# Changing a helical minibinder against a HemN C-terminal domain

A tryptophan, next to a phenylalanine on one of the target's helices, was the most distinctive residue of this binding site. Leucines and an isoleucine extended the greasy surface around it, and glutamate and arginine side chains lay along its edge. The target was a HemN C-terminal domain-containing protein from Chloroflexota, possibly just one domain of it, and the binder was a 69-residue minibinder.

Target sequence: MNEKIGPELQLSETVILGLRLSEGIEAVEIQRRFGIDLLRQYRQQVAEAVSLGLLECAGSRIRLTRKGRLLGNEVFWRFLPE

Starting binder: SYEKELEQAQREKNKYEKRIAKLTAKIDKGQEEGASDKERLKILIEAIKEMGKSDQAQYRIEVLTALLQ

Folding the sequences together gives this model.
């Protein structure tokens, strides 16, 4: 079928650019903006990055760890559309 | 010298951060309309690559800073 990546791409852009900021991203705000449960949509990607010590979650806030900032690519590629 | 290498790593980090800022601005503008999905994806992938280069420079800065302690 025809690929429609626009909405998924906008989400990817928002997540990747937001994670690069020191405050990270807030899943509640992603839900408000996109109508998407971020932690369900990217459950595997987030879980894997957390297990590798690259992301941390505090409530609904998702942030890069210090290790994740130095290895940012290992995180960001995970959030690109398929 | 390590001090010269540190200065070089800092300049490289700044160069890549400037490139990232330009690409980020294009991404923000594309979200406001006008850019095709293919072009937006290309810009995002380019930004991630520049982010990787900046991360490598930052790692060198941290190593060299520790060596100069």
């Amino acid at each position: 079928m025809n690929e429609k990546i626009g909405p998924e791409l906008q989400l990817s852009e928002t997540v990747i650019l937001g994670l690069r900021l020191s405050e990270g991203i807030e899943a509640v705000e992603i839900q408000r903006r996109f109508g998407i449960d971020l932690l369900r949509q990217y459950r595997q990607q987030v879980a894997e990055a957390v297990s590798l010590g690259l992301l941390e979650c505090a409530g609904s806030r998702i942030r890069l760890t210090r290790k994740g900032r130095l290895l940012g690519n290992e995180v960001f590629w995970r959030f690109l559309p398929e | 010298s390590y001090e010269k290498e540190l200065e070089q790593a800092q300049r490289e980090k700044n160069k890549y951060e400037k490139r990232i800022a330009k690409l980020t601005a294009k991404i923000d503008k594309g979200q406001e309309e006008g850019a095709s999905d293919k072009e937006r994806l290309k810009i995002l992938i380019e930004a991630i690559k520049e982010m990787g280069k900046s991360d490598q420079a930052q790692y060198r800065i941290e190593v060299l800073t520790a060596l100069l302690q």

All structures and binding effects described here were computed, not measured.

In the starting model, the binder's second helix laid Leu41, Leu44, Ile45, Ile48 and Met51 along the target's hydrophobic surface, which included Trp77 and Phe76. Binder Arg40 and Gln31 engaged target Glu13, while binder Glu17 paired with target Arg20. Each variant was compared with its parent sequence, the best design up to that point, and all the changes were in the binder.

## G30A and I48A

G30A with I48A scored far below the parent sequence. Gly30, in the first helix, had made no steady contact, but Ile48 had nestled among target Ile16, Phe76, Trp77 and Leu80. The variant could not be placed reliably on the target. Alanine would leave much of that hydrophobic space empty, which seemed the likelier cause.

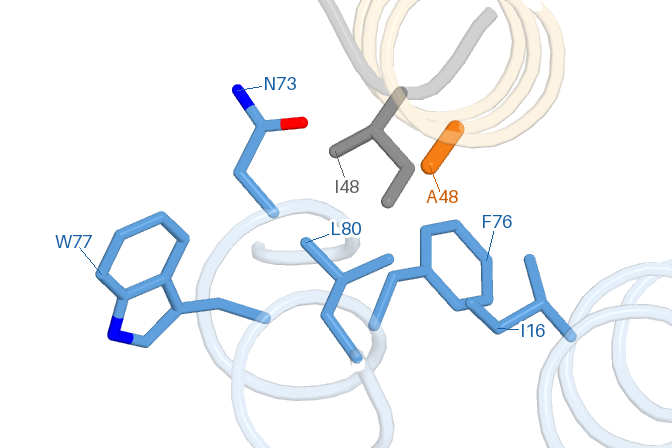
I48A near target Ile16, Phe76, Trp77 and Leu80, with the old side chain gray, the new one orange and target residues blue. Dashes in these pictures mark polar contacts in a single prediction; the text counts only contacts that most of the models share.

## I27D and L41Y

The predicted effect of I27D and L41Y was strongly negative. Ile27 had rested against target Glu13 and Leu17, and Leu41 against target Leu9 and Pro81. No dependable binding geometry emerged. Aspartate could have put a negative charge beside Glu13, and tyrosine may have been too bulky for the leucine's place.

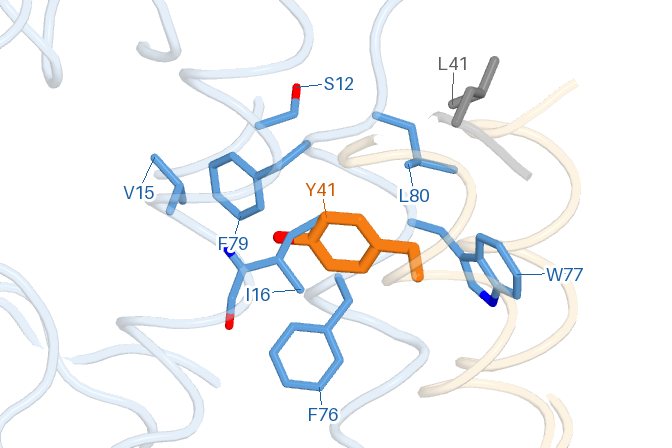
L41Y near target Ile16, Trp77 and Leu80, with the variant laid onto the earlier pose.

## S36P and L68I

S36P together with L68I was predicted to boost binding. Neither position touched the target steadily, before or after, so the contacts offered no explanation. Proline may have stiffened the loop leading into the second helix, though L68I, near that helix's far end, could also have contributed. Both changes were carried forward.

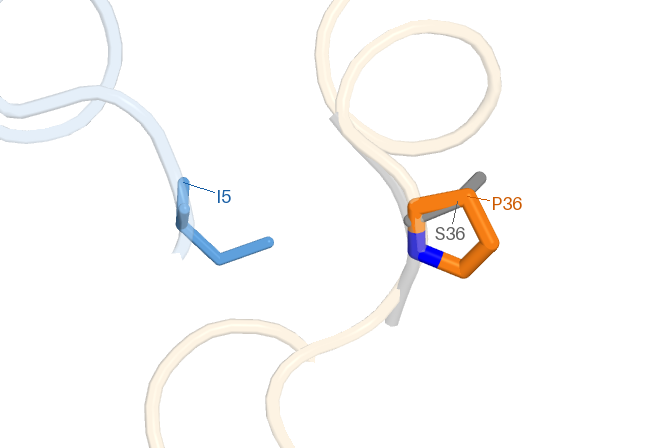
S36P beside target Ile5.

## D37R and E62L

The variant carrying D37R and E62L scored above its parent. Asp37 had touched target Ile5 and Leu9 and hydrogen-bonded to the backbone of Gly6; arginine kept only the Leu9 contact. Farther along the second helix, Glu62 had formed a salt bridge with target Arg66, whereas leucine settled against target Leu70. Binder Gln31 also gained a contact with target Gln10.

Trading an exposed salt bridge for nonpolar contact may have paid off, since charged groups give up favorable hydration to pair. Neither change was tested alone, and both entered the parent sequence.

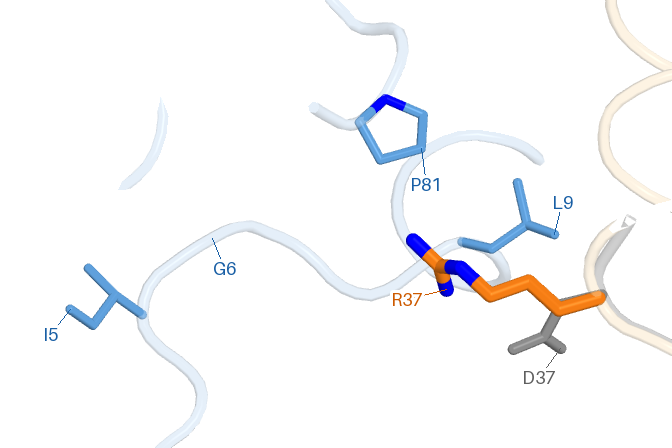
D37R among target Ile5, Gly6, Leu9 and Pro81.

## E17Q and R37E

E17Q and R37E were predicted to diminish binding sharply. Glutamine, similar in shape to glutamate but neutral, lost the salt bridge to target Arg20 and made no steady contact. Glu37 kept target Leu9 and recovered the Ile5 contact and Gly6 hydrogen bond that aspartate had made, while binder Arg40 picked up Leu9. Those gains pointed suspicion toward the missing salt bridge, although the charge reversal at 37 could also have mattered.

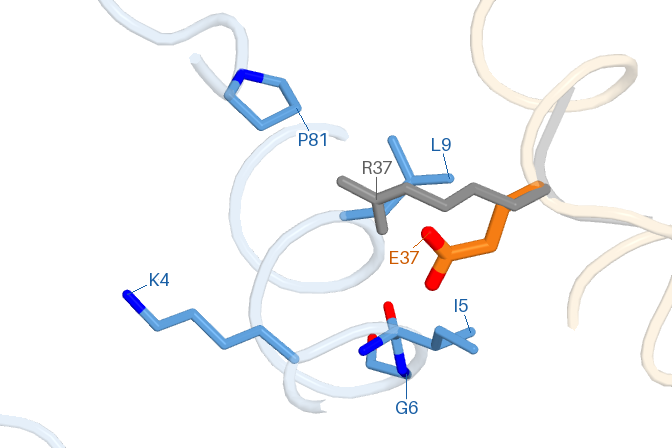
R37E beside target Ile5, Gly6 and Leu9.

## I48F and G52K

With I48F and G52K, the design fell far below the parent. Ile48 had fitted against the target's aromatic pair, and Gly52 had just grazed target Asn73. The modelled complex became uncertain. Both replacements added bulk where the second helix ran close to the target, so crowding was a plausible cause.

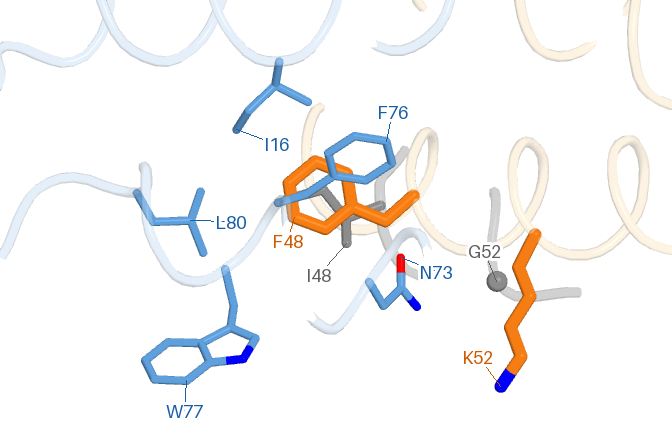
I48F and G52K facing target Ile16, Asn73, Phe76 and Trp77.

## E17P and D55G

E17P and D55G had a large negative predicted effect. The binder adopted a different pose, in which Pro17 merely brushed target Lys4 instead of pairing with Arg20. Asp55 had touched target Leu70 and hydrogen-bonded to the backbone of Gly72, and glycine did neither. Proline and glycine also tend to destabilize helices, which may have compounded the loss.

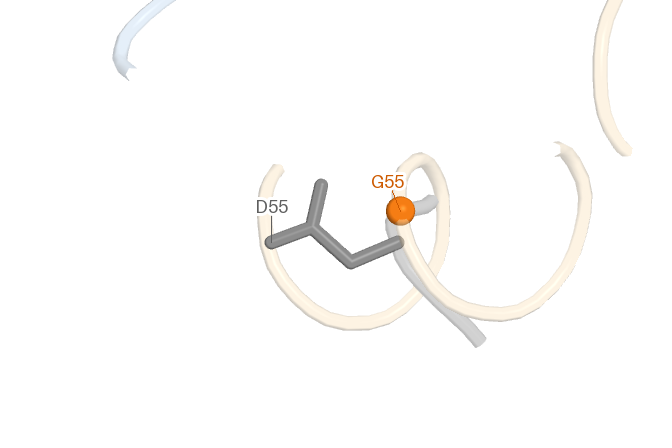
D55G with the old binder laid onto the new pose, where no target residue is close enough to be drawn.

## L44H and S54W

The combination of L44H and S54W scored well below the parent, by a wide margin. Leu44 had sat among target Ser12, Glu13, Ile16 and Leu80, while Ser54 had only skimmed target Arg20. No convincing placement was found. A polar histidine ring was probably a poor substitute for the enclosed leucine, and tryptophan may have crowded the rim.

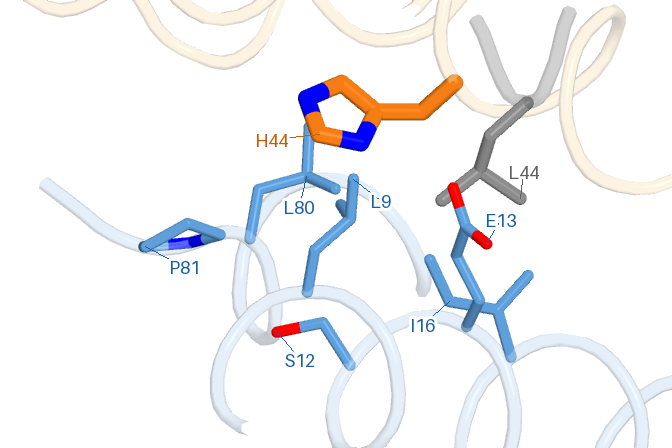
L44H among target Ser12, Glu13, Ile16 and Leu80.

## I27M and M51S

I27M plus M51S was predicted to diminish binding greatly. Met51 had spanned target Arg20 and Phe76, and Ile27 had covered target Glu13 and Leu17. The variant's position on the target was unresolved. Serine lacked the reach and nonpolar surface of Met51, and a flexible methionine at 27 may have fitted less snugly than isoleucine.

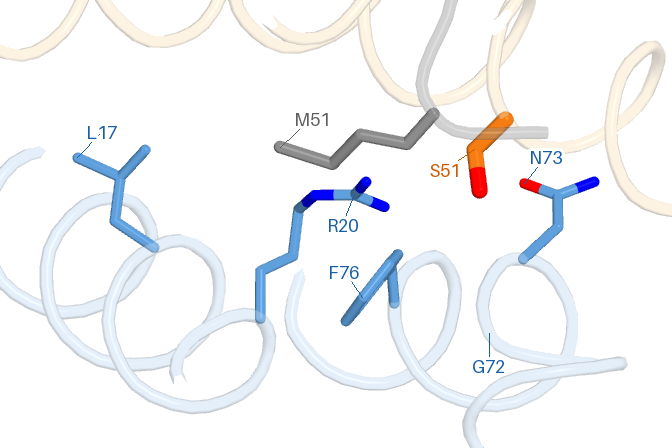
M51S near target Leu17, Arg20 and Phe76.

## R37M and G52L

For R37M with G52L, the predicted effect was heavily negative. Arg37 had leaned on target Leu9, and Gly52 had lain just within reach of target Asn73. As with lysine at 52, no trustworthy complex resulted. This suggested little room for a large side chain there, though each of those variants carried a second change.

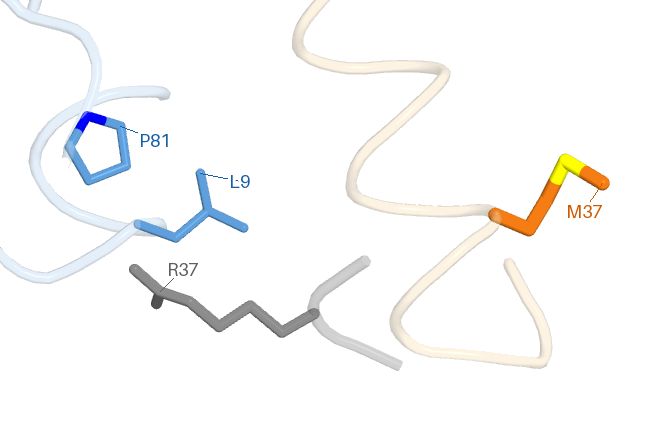
R37M near target Leu9 and Pro81, with the variant laid onto the earlier pose.

## R37I and R40H

R37I and R40H put the design far below its parent. Ile37 left target Leu9 for Glu3, Lys4 and Ile5, with a backbone hydrogen bond to Glu3. His40 touched target Ile5, Leu9 and Glu13, but its link to Glu13 was a hydrogen bond in place of arginine's salt bridge.

Binder Gln31 and Ala35 also engaged target Ile5, while binder Thr24, Leu41 and Leu44 lost target Leu17, Leu9 and Ser12, respectively. New contacts with the target's N-terminal tail apparently did not compensate for looser contact with its helix.

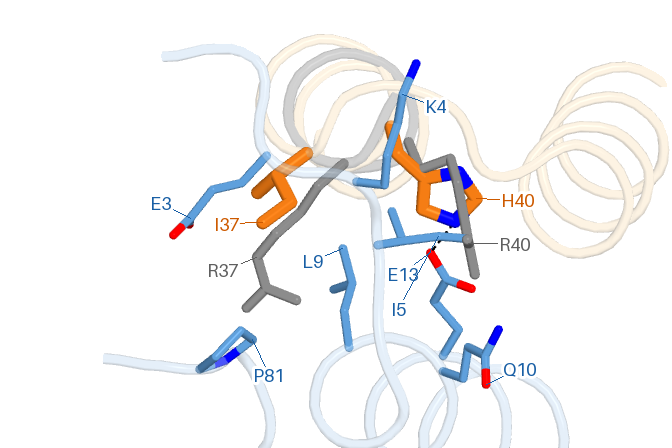
R37I and R40H near target Glu3, Ile5, Leu9 and Glu13.

## R40L and L41I

A steep drop in binding was predicted for R40L and L41I. Leu40 touched target Leu9 but could not form the salt bridge to Glu13, and Ile41 kept target Pro81 while losing Leu9. Binder Gln31 lost its hydrogen bond to Glu13, binder Asp28 came close to that like charge, and binder Ile27 and Leu44 each lost some contact. A new salt bridge from binder Arg37 to target Glu8 seemed poor compensation for leaving Glu13 without its polar partners.

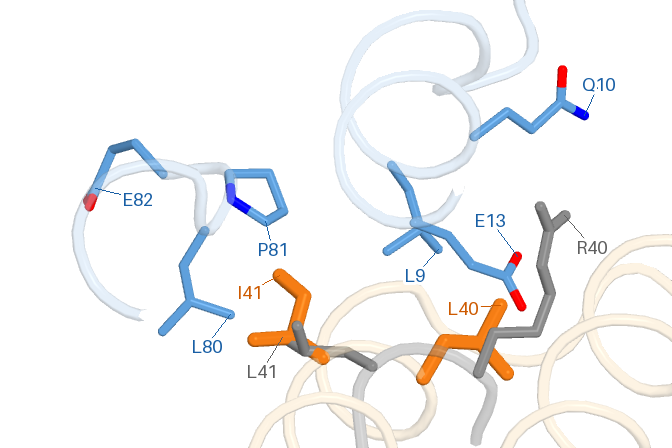
L41I and R40L near target Leu9, Glu13 and Pro81.

## I20A and R37M

I20A paired with R37M scored much lower than the parent. Alanine gave up the faint contact between Ile20 and target Arg20, and Met37 touched target Ile5 instead of Leu9. Binder Leu44 lost target Ser12, and binder Leu62 lost target Leu70. Such scattered losses hinted at a shift in seating, but did not fully explain so large a drop.

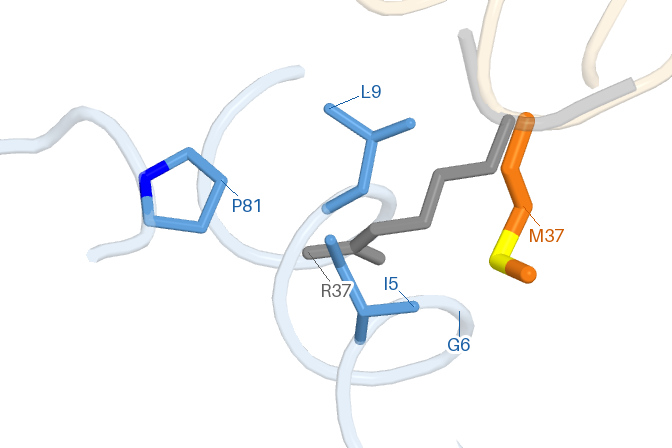
R37M near target Ile5, Gly6 and Leu9.

## Q31R and L62W

The predicted effect of Q31R and L62W was deeply negative. Arg31 still touched target Gln10 but lost glutamine's hydrogen bond to Glu13 and approached target Arg33, a probable source of repulsion. Trp62 retained target Leu70, yet binder Asp55 lost both Leu70 and the Gly72 hydrogen bond, perhaps because the large ring propped that end of the helix away. Binder Arg40 replaced Leu41 against target Leu9.

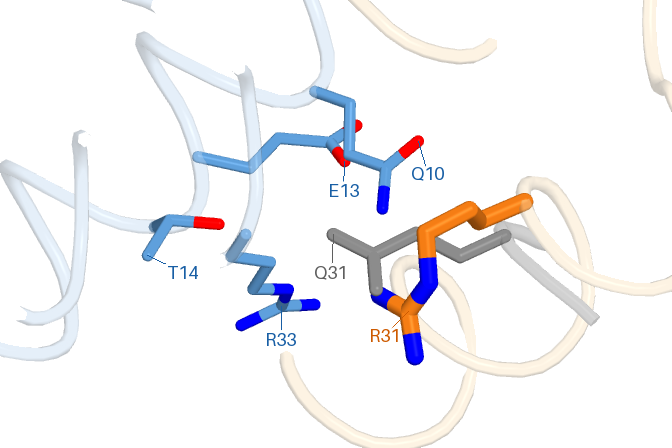
Q31R near target Gln10, Glu13 and Arg33.

## I48V and D55L

I48V and D55L were predicted to diminish binding substantially. Valine, one carbon shorter, still met target Ile16, Phe76 and Trp77 but no longer reached Leu80. Leu55 moved onto target Arg69 and Phe76, giving up Leu70 and the Gly72 hydrogen bond, and binder Leu62 also lost Leu70. Despite small gains at binder Ile20 and Arg40, the interface appeared less well filled and less firmly anchored.

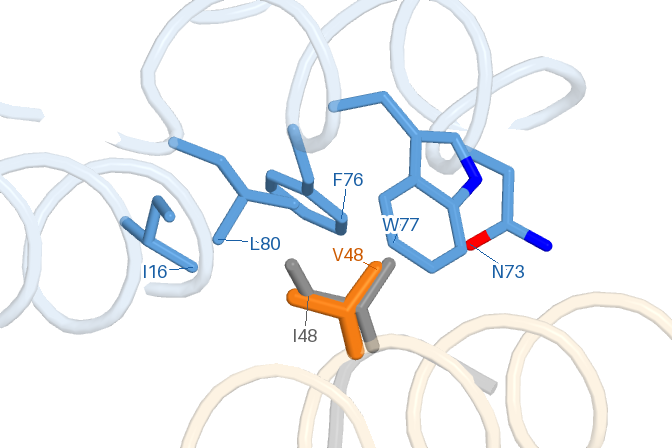
I48V among target Ile16, Phe76, Trp77 and Leu80.

## K49R and Q58P

The variant with K49R and Q58P scored a long way below the parent. Lys49 had lain against target Trp77, and Gln58 against target Leu70. The new complex could not be modelled with confidence. Arginine usually suits a tryptophan neighbor, so the stronger suspect was proline, which breaks a helix's backbone hydrogen bonding.

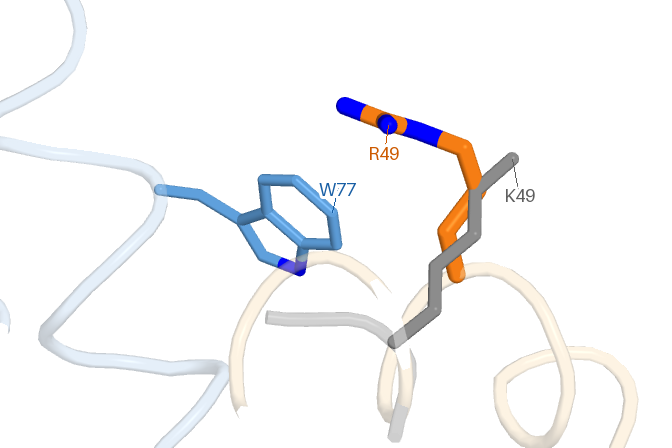
K49R beside target Trp77, with the variant laid onto the earlier pose.

## R40Y and L44F

R40Y with L44F gave a severely negative predicted effect. Arg40 had neutralized target Glu13, and Leu44 had fitted between that residue and target Ser12, Ile16 and Leu80. No reliable arrangement remained. Tyrosine removed the positive charge, and phenylalanine, like histidine earlier, may have been the wrong shape for the leucine's space.

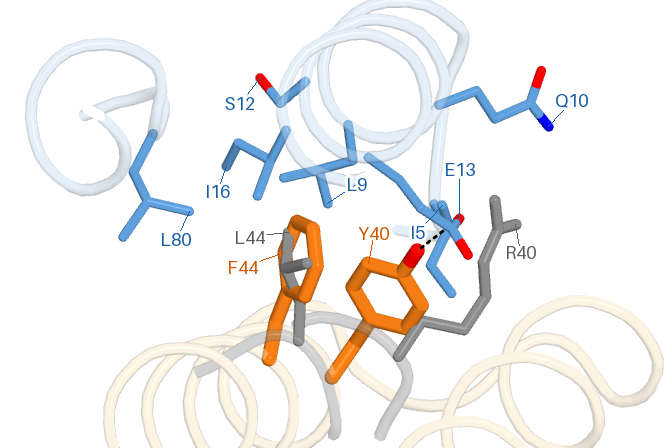
L44F and R40Y near target Ser12, Glu13, Ile16 and Leu80.

## I20E and L41A

Binding was predicted to diminish drastically with I20E and L41A. Ile20 had made only glancing contact with target Arg20, while Leu41 had bridged target Leu9 and Pro81. The binder found no well-defined seat. Alanine was probably too short to span that gap, and glutamate may have disturbed the packing between the binder's own helices.

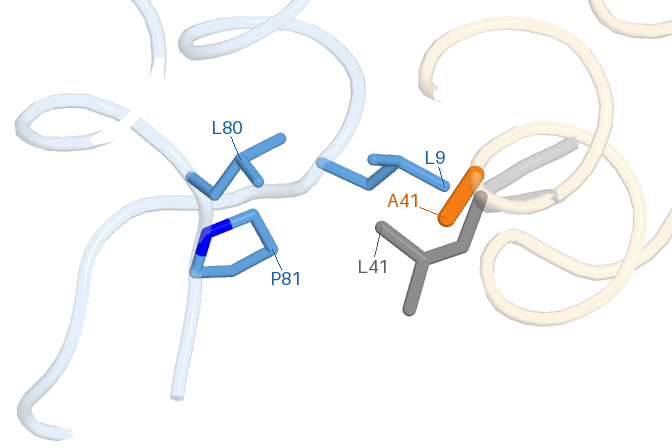
L41A near target Leu9, Leu80 and Pro81, with the variant laid onto the earlier pose.

## E17D and S54N

E17D and S54N scored below the parent. Asn54 skimmed target Arg20 much as serine had, but Asp17 lost the salt bridge to it. Aspartate kept the charge on a shorter side chain, suggesting that reach mattered too.

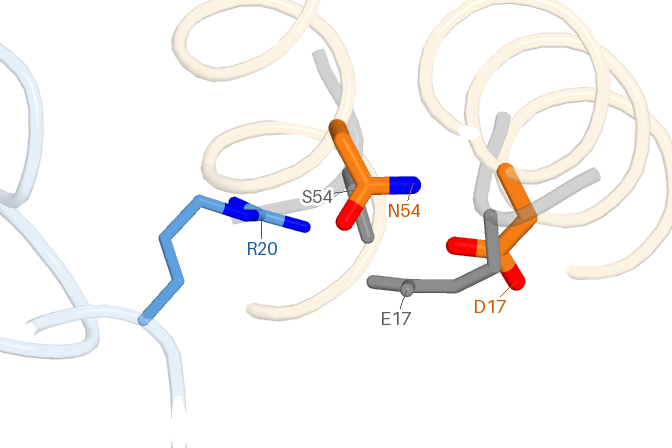
E17D and S54N beside target Arg20.

## What the target wants from a binder

The best design carried S36P, D37R, E62L and L68I. It scored above the start and had a confidently predicted interface.

Final binder: SYEKELEQAQREKNKYEKRIAKLTAKIDKGQEEGAPRKERLKILIEAIKEMGKSDQAQYRILVLTALIQ

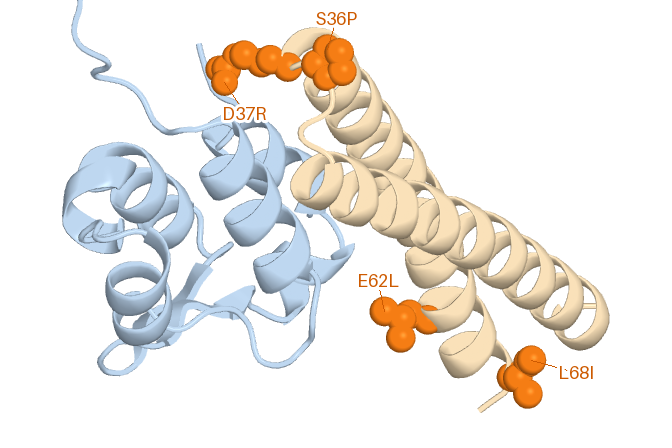
The final complex, with the target pale blue, the binder pale orange and side chains that differ from the start as orange spheres.

Because the changes came in pairs, preferences at single positions remained inferences. The predictions favored a closely fitted aliphatic stripe on the binder's second helix: Leu41 against target Leu9 and Pro81, Leu44 against Ile16 and Leu80, Ile45 and Ile48 against Trp77, and Met51 against Phe76. Binder Ile27 added contact with target Leu17, and binder Leu62 with target Leu70.

Around that stripe, they favored polar partners of the right length and charge: binder Arg40 and Gln31 for target Glu13, binder Glu17 for target Arg20, and binder Asp55 for the backbone of target Gly72. Arginine at binder position 37 and proline in the preceding loop were both compatible with better predicted binding.

The predictions disfavored shrinking the central hydrophobic side chains or replacing them with rings, adding bulk at binder Gly52, putting proline within a helix, and bringing like charges near target Glu13 or Arg33. Extra contacts with the target's N-terminal tail did not appear to make up for losses at the main site.